Fitting a nanobody to a DUF6916 family protein

A lone tyrosine stood among histidines, acidic residues and several leucines and phenylalanines at the binding site on this target, a DUF6916 family protein from Methylovulum miyakonense. The binder was a nanobody. All structures and shifts in binding described here were computed, and none was measured.

Target sequence: MLDTVCAQNFNPHIGKACRLSHPDGLSFDLVIDSVTETPKLQRPQDIRTPFSVLLTGDLTASFHLGTFTIEVDGATFLSDVYIERVAPPWGLEPDKAFYQIIFN

Starting nanobody: QVQLVESGGGSVQAGGSLRLSCAASGQTDSLKLFGWFRQAPGKEREGVAALVTRFGGKYYADSVKGRFTVSLDNAKNTVYLQMNSLKPEDTALYYCAASKSDLFFDDYPSDFDYWGQGTQVTVSA

This is the structural model for those sequences.
């Protein structure tokens, strides 16, 4: 389940290419760029530290919104993952598309 | 199987506001994405805003960010476009669209399954 995924599940994949597959049959290749934890004053019931994942891709065939299955190294890593395109973070290359996954 | 009916268009002076509504009826449970598009005379249709129903994710074209807000009332199956600080260049025929897919491209409106007839927005200088 996506509610049990933690930042450390992404750590071994930073810098790797991944394939996003949509139920419509379209696929997109991105790179897992970084994982950023956003810890808050924790609560006893919190299952995980909130975090976000930044992905990068080519500008030419960009989607803006969608829910995907993510494959890494030829194997399914996560399913049913909602991904949004975001503006380039400050100081990063404007000639790439940037995407974000939020895990609360 | 799904019908979309827009309303709320009209004429307004620059700086004014309008709220567009799009009521969806029929087999609406399968809809995952709503979009607002517009087409000005002599121009191609362009994406204005979109909303993913499951996650509430939103898209806005650069030309409308900070001025337009898209929202959904699930109980009424109605999507809204609140348009503030209107400019003459916002003059266009505005279309509501809906899709069974949550995959959105702002420059490829043929991805949407259902379209309304459009509502005219005219902004005077």
């Amino acid at each position: 389940m996506l509610d049990t995924v933690c930042a450390q599940n992404f750590n071994p994949h930073i810098g790797k290419a991944c394939r996003l597959s949509h139920p419509d049959g379209l696929s997109f290749d991105l790179v897992i760029d970084s994982v950023t934890e956003t810890p808050k004053l924790q609560r006893p019931q919190d299952i995980r530290t909130p975090f976000s994942v930044l992905l990068t891709g080519d500008l030419t065939a960009s989607f803006h919104l969608g829910t995907f299955t993510i494959e890494v190294d030829g194997a399914t890593f996560l399913s049913d993952v909602y991904i949004e395109r975001v503006a380039p973070p400050w100081g990063l290359e404007p000639d790439k598309a940037f995407y974000q996954i939020i895990f609360n | 199987q799904v019908q979309l009916v827009e309303s709320g268009g009209g004429s307004v002076q620059a700086g004014g506001s309008l709220r567009l509504s799009c009521a969806a009826s029929g087999q609406t449970d399968s809809l995952k994405l709503f979009g607002w598009f517009r087409q000005a005379p002599g121009k191609e249709r362009e994406g204005v805003a979109a909303l993913v129903t499951r996650f509430g994710g939103k898209y806005y074209a650069d030309s409308v960010k900070g001025r337009f807000t898209v929202s959904l009332d699930n109980a009424k199956n109605t999507v809204y476009l609140q348009m503030n600080s209107l400019k003459p260049e916002d003059t266009a025929l505005y279309y509501c669209a809906a899709s069974k897919s949550d995959l959105f491209f702002d420059d490829y409106p043929s991805d949407f399954d259902y379209w309304g007839q459009g509502t005219q927005v005219t902004v005077s200088a």

Residues are numbered sequentially along each chain, without an antibody numbering scheme. The site lay mostly on strands. The nanobody's CDR3 loop ran along target residues Ser62 to Phe68 and reached His22, Asp24, Leu26 and Phe28, while CDR2 met His64, Leu65, Asp80 and that tyrosine, Tyr82. Each round altered the best design so far, called the reference, and was compared with it.

Round 1 made Phe55Leu and Lys58Glu in CDR2. Phe55 had rested against target Tyr82, and Lys58 had grazed Leu65 and Glu84. The predicted call was worse. Leu55 still met Tyr82, but Glu58 made no lasting contact, and the salt bridge from binder Arg54 to target Asp80 disappeared. A new negative charge near Glu84 may have been unwelcome, or leucine may have covered the tyrosine less well than a ring did.

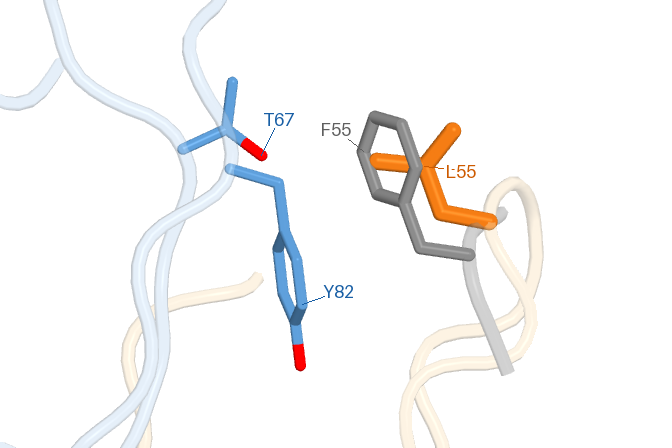
Phe55Leu near target Thr67 and Tyr82, with the old side chain gray, the new one orange and target residues blue. Throughout, dashed lines are the polar contacts of just the one model drawn; some don't hold up in repeat predictions, and the text doesn't count them.

Round 2 combined Ala50Leu, Arg54Ser and Phe105Leu. Ala50 had only brushed target Leu65, Arg54 had paired with Asp80, and Phe105 had lain against Leu26, Phe28, Ser62 and Phe63. Carrying these changes, the nanobody was predicted to be a far weaker binder than the reference. It could not be placed reliably on the target, so there were no new contacts to read. Serine could not have kept the salt bridge, and leucine may have crowded position 50, but the causes could not be separated.

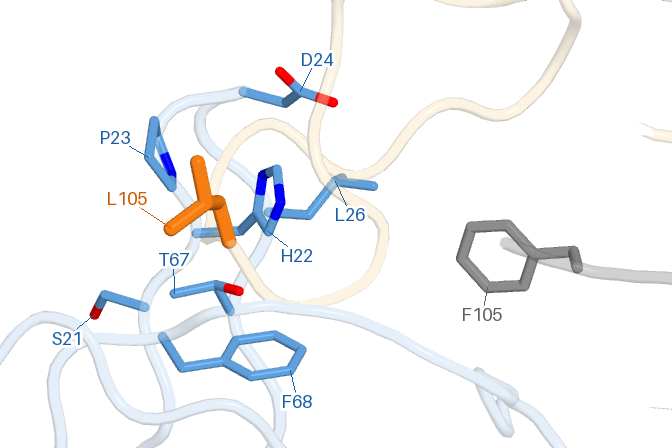
Phe105Leu laid onto the earlier design's pose, with target residues including His22, Leu26, Thr67 and Phe68.

Round 3 tried Gly57Ser and Asp106Glu. Gly57 had been in faint contact with target Leu65, Tyr82 and Glu84, and Asp106 had leaned on His64. In the prediction, the pair left the nanobody binding much less tightly, with no dependable bound arrangement. Both changes added bulk, so perhaps one of these positions had no room to spare.

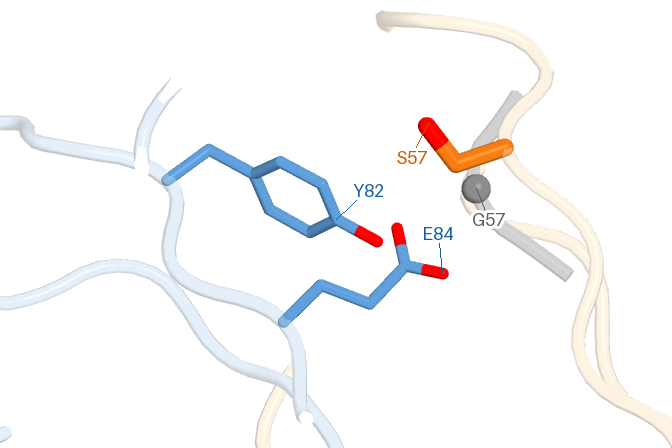
Gly57Ser beside target Tyr82 and Glu84.

Round 4 made the single change Phe105Val, replacing the CDR3 ring that lay against target Leu26, Phe28, Ser62 and Phe63. As a result, predicted affinity was gained, and this variant became the reference. Val105 only skimmed Phe28, Ser62, Phe63 and His64, so the contacts did not explain the gain. Possibly a compact, branched side chain let the loop settle more comfortably.

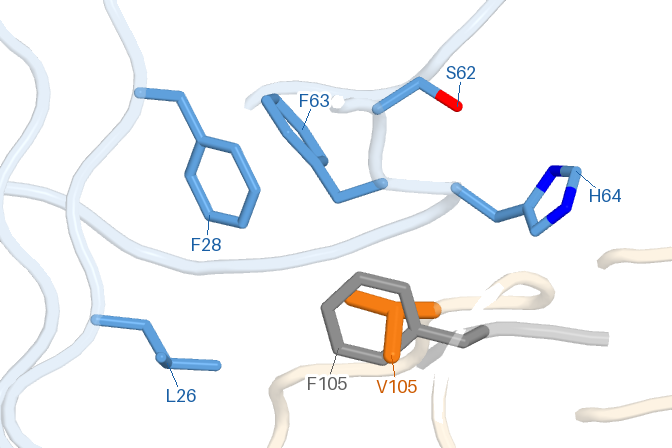
Phe105Val with target Leu26, Phe28, Ser62, Phe63 and His64.

Round 5 paired Ala50Leu with Asp107Glu. Neither old residue held a persistent contact with the target in the new reference. After these changes the computed affinity was far lower, and no convincing complex emerged. Ala50Leu had now appeared in two large losses, suggesting that this position at the base of CDR2 needed to stay small, though it was never tested alone.

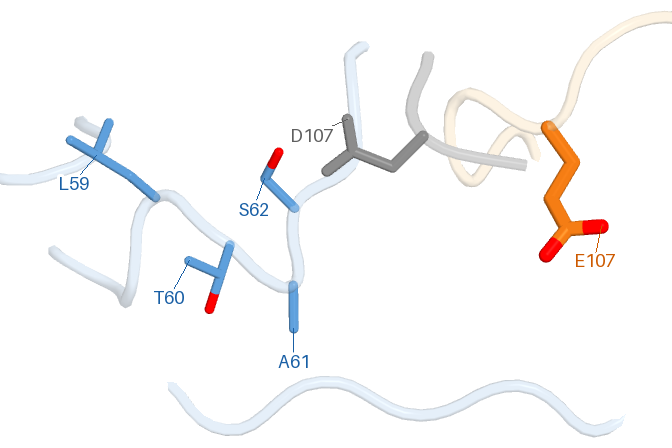
Asp107Glu laid onto the earlier design's pose, near target Leu59, Thr60, Ala61 and Ser62.

Round 6 tested Ser101Gly, at a CDR3 serine that hydrogen-bonded to target Asp24. The variant was predicted to bind far less strongly than the reference, and its position on the target became uncertain. Glycine has no hydroxyl to offer the carboxylate and also loosens the backbone. Either effect could have unsettled the loop.

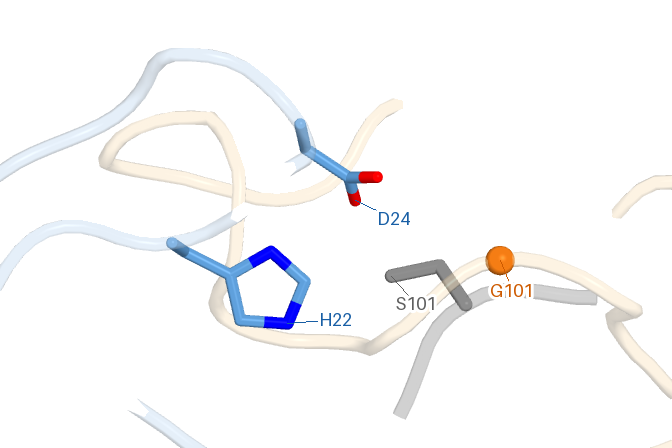
Ser101Gly laid onto the earlier design's pose, beside target His22 and Asp24.

Round 7 brought Val52Phe, Leu103Val and Phe104Tyr. Val52 had touched target Leu65 and Tyr82, and Leu103 had nestled among His22, Leu26, Phe28, Phe63 and Phe68. Phe104 had lain on His64 and Leu65, bonding to them backbone to backbone. The predicted call was far worse.

Phe52 and Tyr104 kept their predecessors' partners, but Val103 lost Phe28 and Phe63 while picking up Gly66. Binder Asp102 stopped packing against Gly66 and Thr67 and traded one of its hydrogen bonds to Thr67 for a backbone-to-backbone one, and binder Asp106 gained a backbone bond to Ser62. Valine was plausibly too short for the hydrophobic cluster, although the two enlarged side chains may have shared the blame.

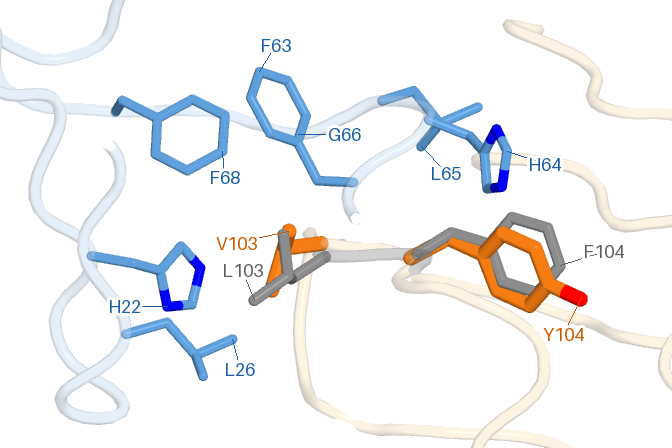
Leu103Val and Phe104Tyr with target His22, Leu26, Phe63 to Gly66, and Phe68.

Round 8 made Asp102Leu. The aspartate had hydrogen-bonded to target His22 and Thr67, including the threonine's backbone, and had fitted against Gly66 and Thr67. With leucine there, the nanobody was expected to be a much weaker binder, and no trustworthy pose was found. Leucine has a similar branched shape but cannot hydrogen-bond through its side chain, so the polar network was probably what mattered.

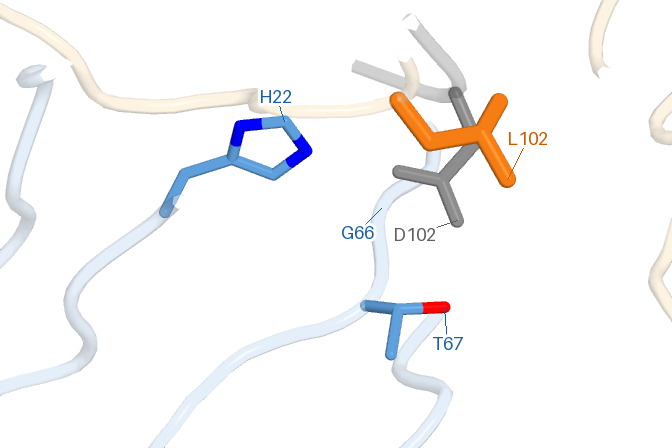
Asp102Leu laid onto the earlier design's pose, with target His22, Gly66 and Thr67.

Round 9 tried Phe55Tyr on the ring that rested against target Tyr82. This probably left the nanobody binding about as tightly, going by the prediction, and the reference stayed. Tyr55 made the same contact, and its hydroxyl apparently added little.

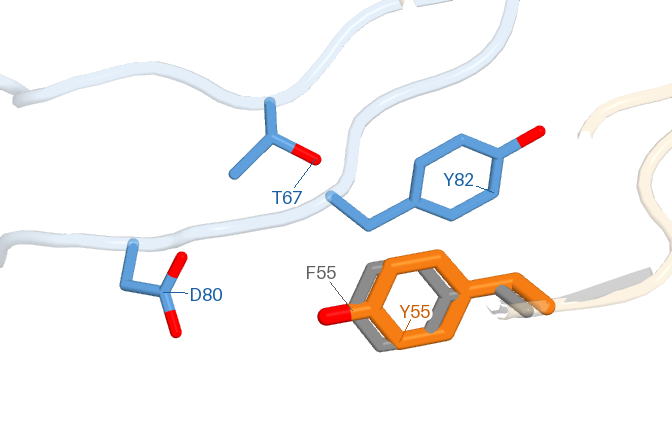
Phe55Tyr near target Thr67, Asp80 and Tyr82.

Round 10 combined Tyr59Phe and Ser101Asp. Tyr59 had sat against target His64, and Ser101 had bonded to Asp24. As a result, a great deal of predicted affinity was lost, along with any well-defined pose. Aspartate at 101 would have set one negative charge against another, a likely culprit given what removing the serine had already done. The role of the Tyr59 hydroxyl remained unknown.

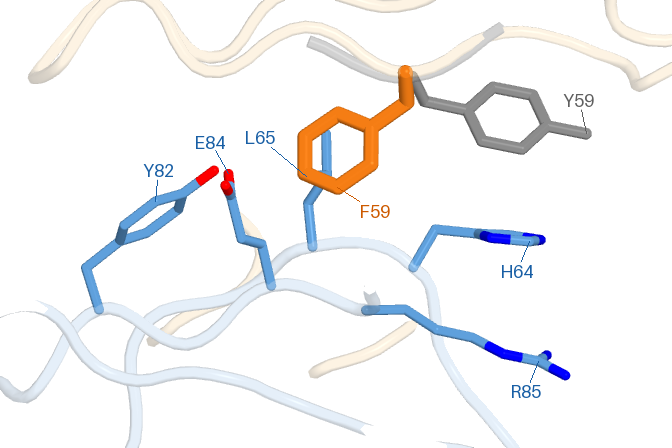
Tyr59Phe laid onto the earlier design's pose, with target His64, Leu65, Tyr82, Glu84 and Arg85.

Round 11 made Gly57Met, Ser101His and Asp102Glu. Gly57 had lightly touched target Leu65, Tyr82 and Glu84, Ser101 had bonded to Asp24, and Asp102 had linked His22 and Thr67. Afterward, the modelled affinity was much lower, and the nanobody had no reliable placement. All three replacements were larger. Glutamate kept the charge at 102, but its extra carbon may have carried the carboxylate past its partners.

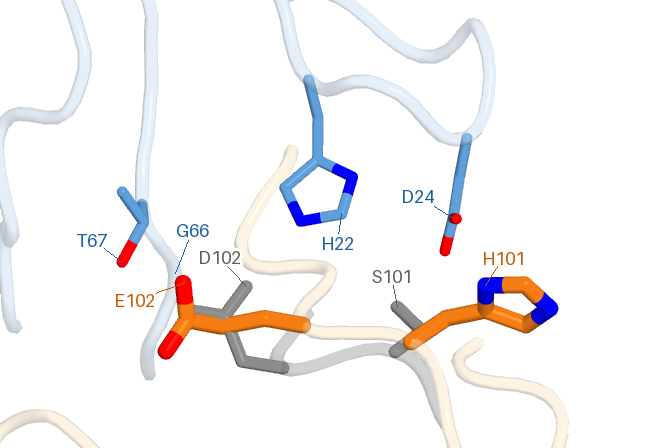
Asp102Glu and Ser101His laid onto the earlier design's pose, with target His22, Asp24, Gly66 and Thr67.

Round 12 tried Phe55Leu, Asp102Gln and Asp106Ser. Phe55 had contacted target Tyr82, Asp102 had held His22 and Thr67, and Asp106 now both touched and hydrogen-bonded to His64. This variant was computed to bind far less strongly than the reference, again without a credible pose. Every replacement of Asp102 had accompanied a large loss, making the longer, uncharged glutamine the leading suspect, though the other changes could have contributed.

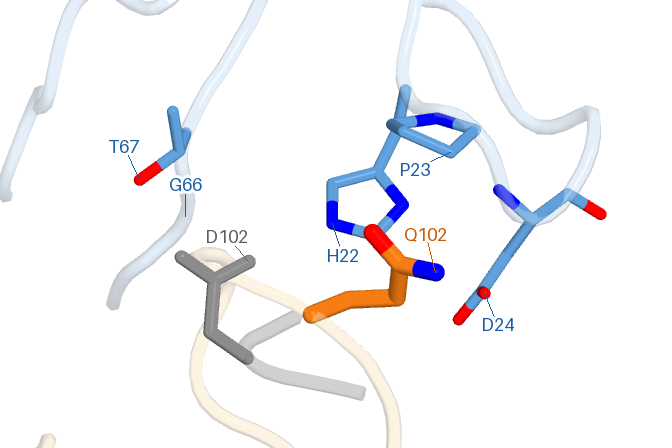
Asp102Gln laid onto the earlier design's pose, with target His22 to Asp24, Gly66 and Thr67.

Round 13 paired Val52Ser with Phe55Tyr. Val52 had pressed on target Leu65 and Tyr82, and Phe55 on Tyr82. The predicted call was better, and both changes entered the reference. Ser52 barely reached Tyr82, Tyr55 stayed against it, and binder Asp106 gained a backbone-to-backbone bond with target Ser62. Since Phe55Tyr alone had been neutral, the gain pointed to the serine, by itself or together with the tyrosine. A smaller residue may have eased crowding, which would also fit the loss seen when Phe52 was present.

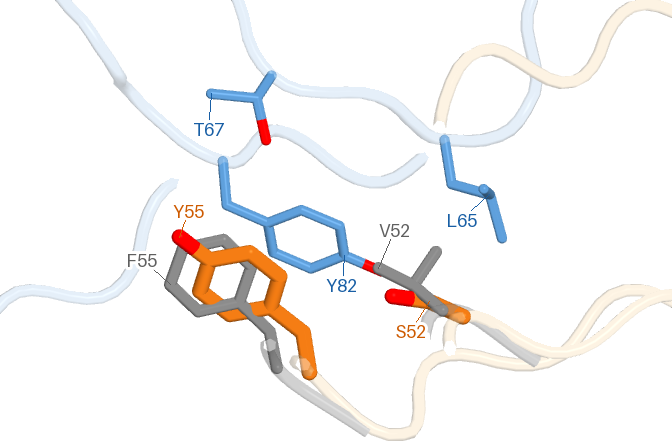
Phe55Tyr and Val52Ser with target Leu65, Thr67 and Tyr82.

Round 14 made Asp29Ser in CDR1 and Phe104Leu in CDR3. Asp29 had no regular target partner, while Phe104 had lain on His64 and Leu65 and bonded to their backbone. Carrying both, the nanobody was predicted to bind much like the reference, so neither was kept. Ser29 made no lasting contact, and Leu104 preserved both the packing and the backbone bonds, although binder Val105 lost its hold on target Phe63. An aromatic ring at 104 seemed dispensable.

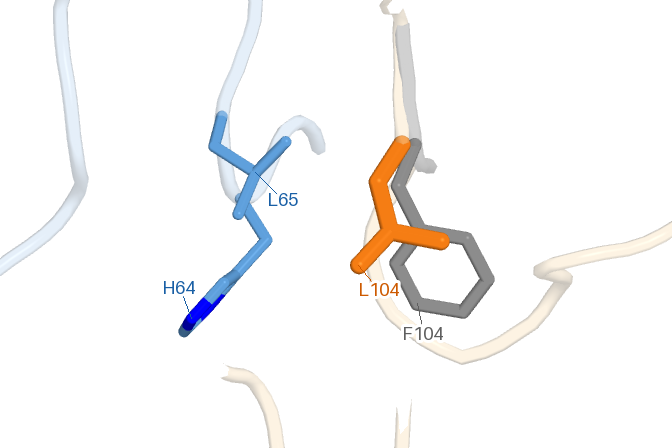
Phe104Leu against target His64 and Leu65.

Round 15 combined Ser99Lys, Phe104Leu and Asp107Leu. Of the old residues, only Phe104 had steadily engaged the target, at His64 and Leu65. The changes were predicted to leave the nanobody binding more tightly, and all three were carried forward. Leu104 kept the same contacts, while Lys99 and Leu107 formed no steady ones. Binder Val105 slipped off target Phe63, and binder Asp106 lost its backbone bond to Ser62, so the contacts offered no explanation. Making the loop less negative may have suited a site bearing several acids, or the changes may have steadied the loop's shape.

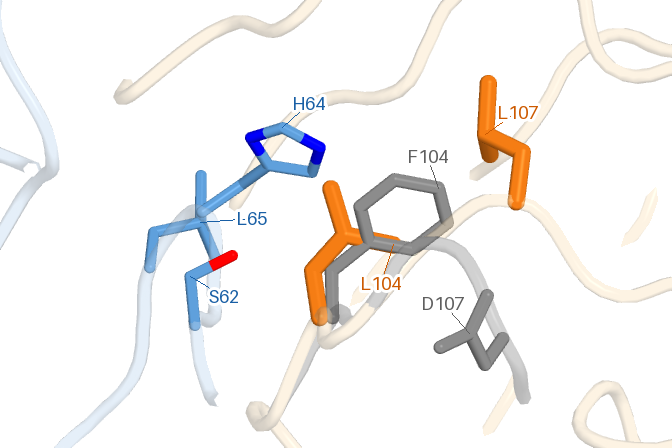
Phe104Leu and Asp107Leu with target Ser62, His64 and Leu65.

Round 16 tested Leu33Phe, at a CDR1 leucine that touched target Leu65. Predicted affinity was lost, and the reference stood. Phe33 still met Leu65, binder Tyr59 gained a hydrogen bond to His64, and binder Leu103 picked up Phe63. However, binder Asp102 lost its packing on Gly66 and its earlier hydrogen bonds to Thr67, gaining a backbone-to-backbone bond instead. The larger ring may have nudged CDR3 out of place, since a similar rearrangement had accompanied the loss in round 7.

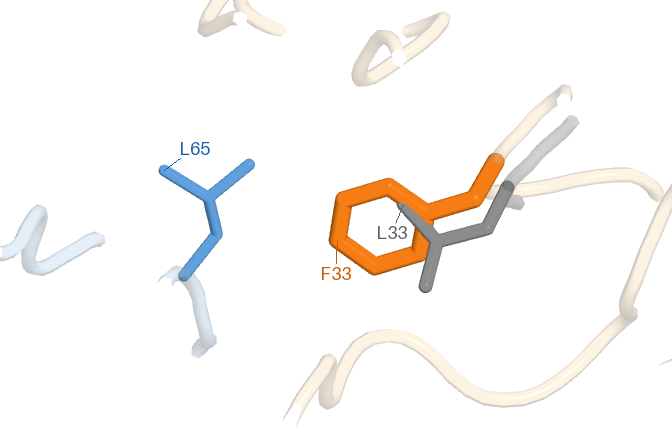
Leu33Phe against target Leu65.

The best design overall came from round 15 and carried Val52Ser, Phe55Tyr, Ser99Lys, Phe104Leu, Phe105Val and Asp107Leu. It was predicted to bind far better than the starting nanobody, with a confidently modelled interface.

Final nanobody: QVQLVESGGGSVQAGGSLRLSCAASGQTDSLKLFGWFRQAPGKEREGVAALSTRYGGKYYADSVKGRFTVSLDNAKNTVYLQMNSLKPEDTALYYCAAKKSDLLVDLYPSDFDYWGQGTQVTVSA

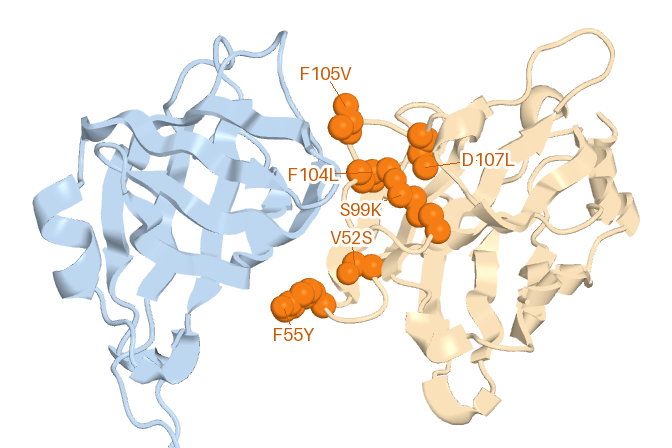
The whole final complex, with the target pale blue, the binder pale orange and side chains that differ from the start as orange spheres.

For this target, the predictions favored a short CDR3 core of Ser101 donating a hydrogen bond to target Asp24, Asp102 bridging His22 and Thr67, and Leu103 reaching among His22, Leu26, Phe28 and Phe68. Binder position 104 bonded to His64 and Leu65 through its backbone and accepted either leucine or phenylalanine. Around that core, the favored binder had leucine at 33 against target Leu65, an aromatic ring at 55 against Tyr82, and Tyr59 against His64. Smaller residues did well at 52 and 105, and lysine at 99 with leucine at 107 was part of a favorable combination.

The clearest things to avoid were glycine at 101, leucine at 102 and phenylalanine at 33, each tested alone. On weaker evidence from combined changes, the predictions also discouraged other replacements at 101 or 102, a shorter side chain at 103, replacing Asp106, and extra bulk at 50, 52 or 57.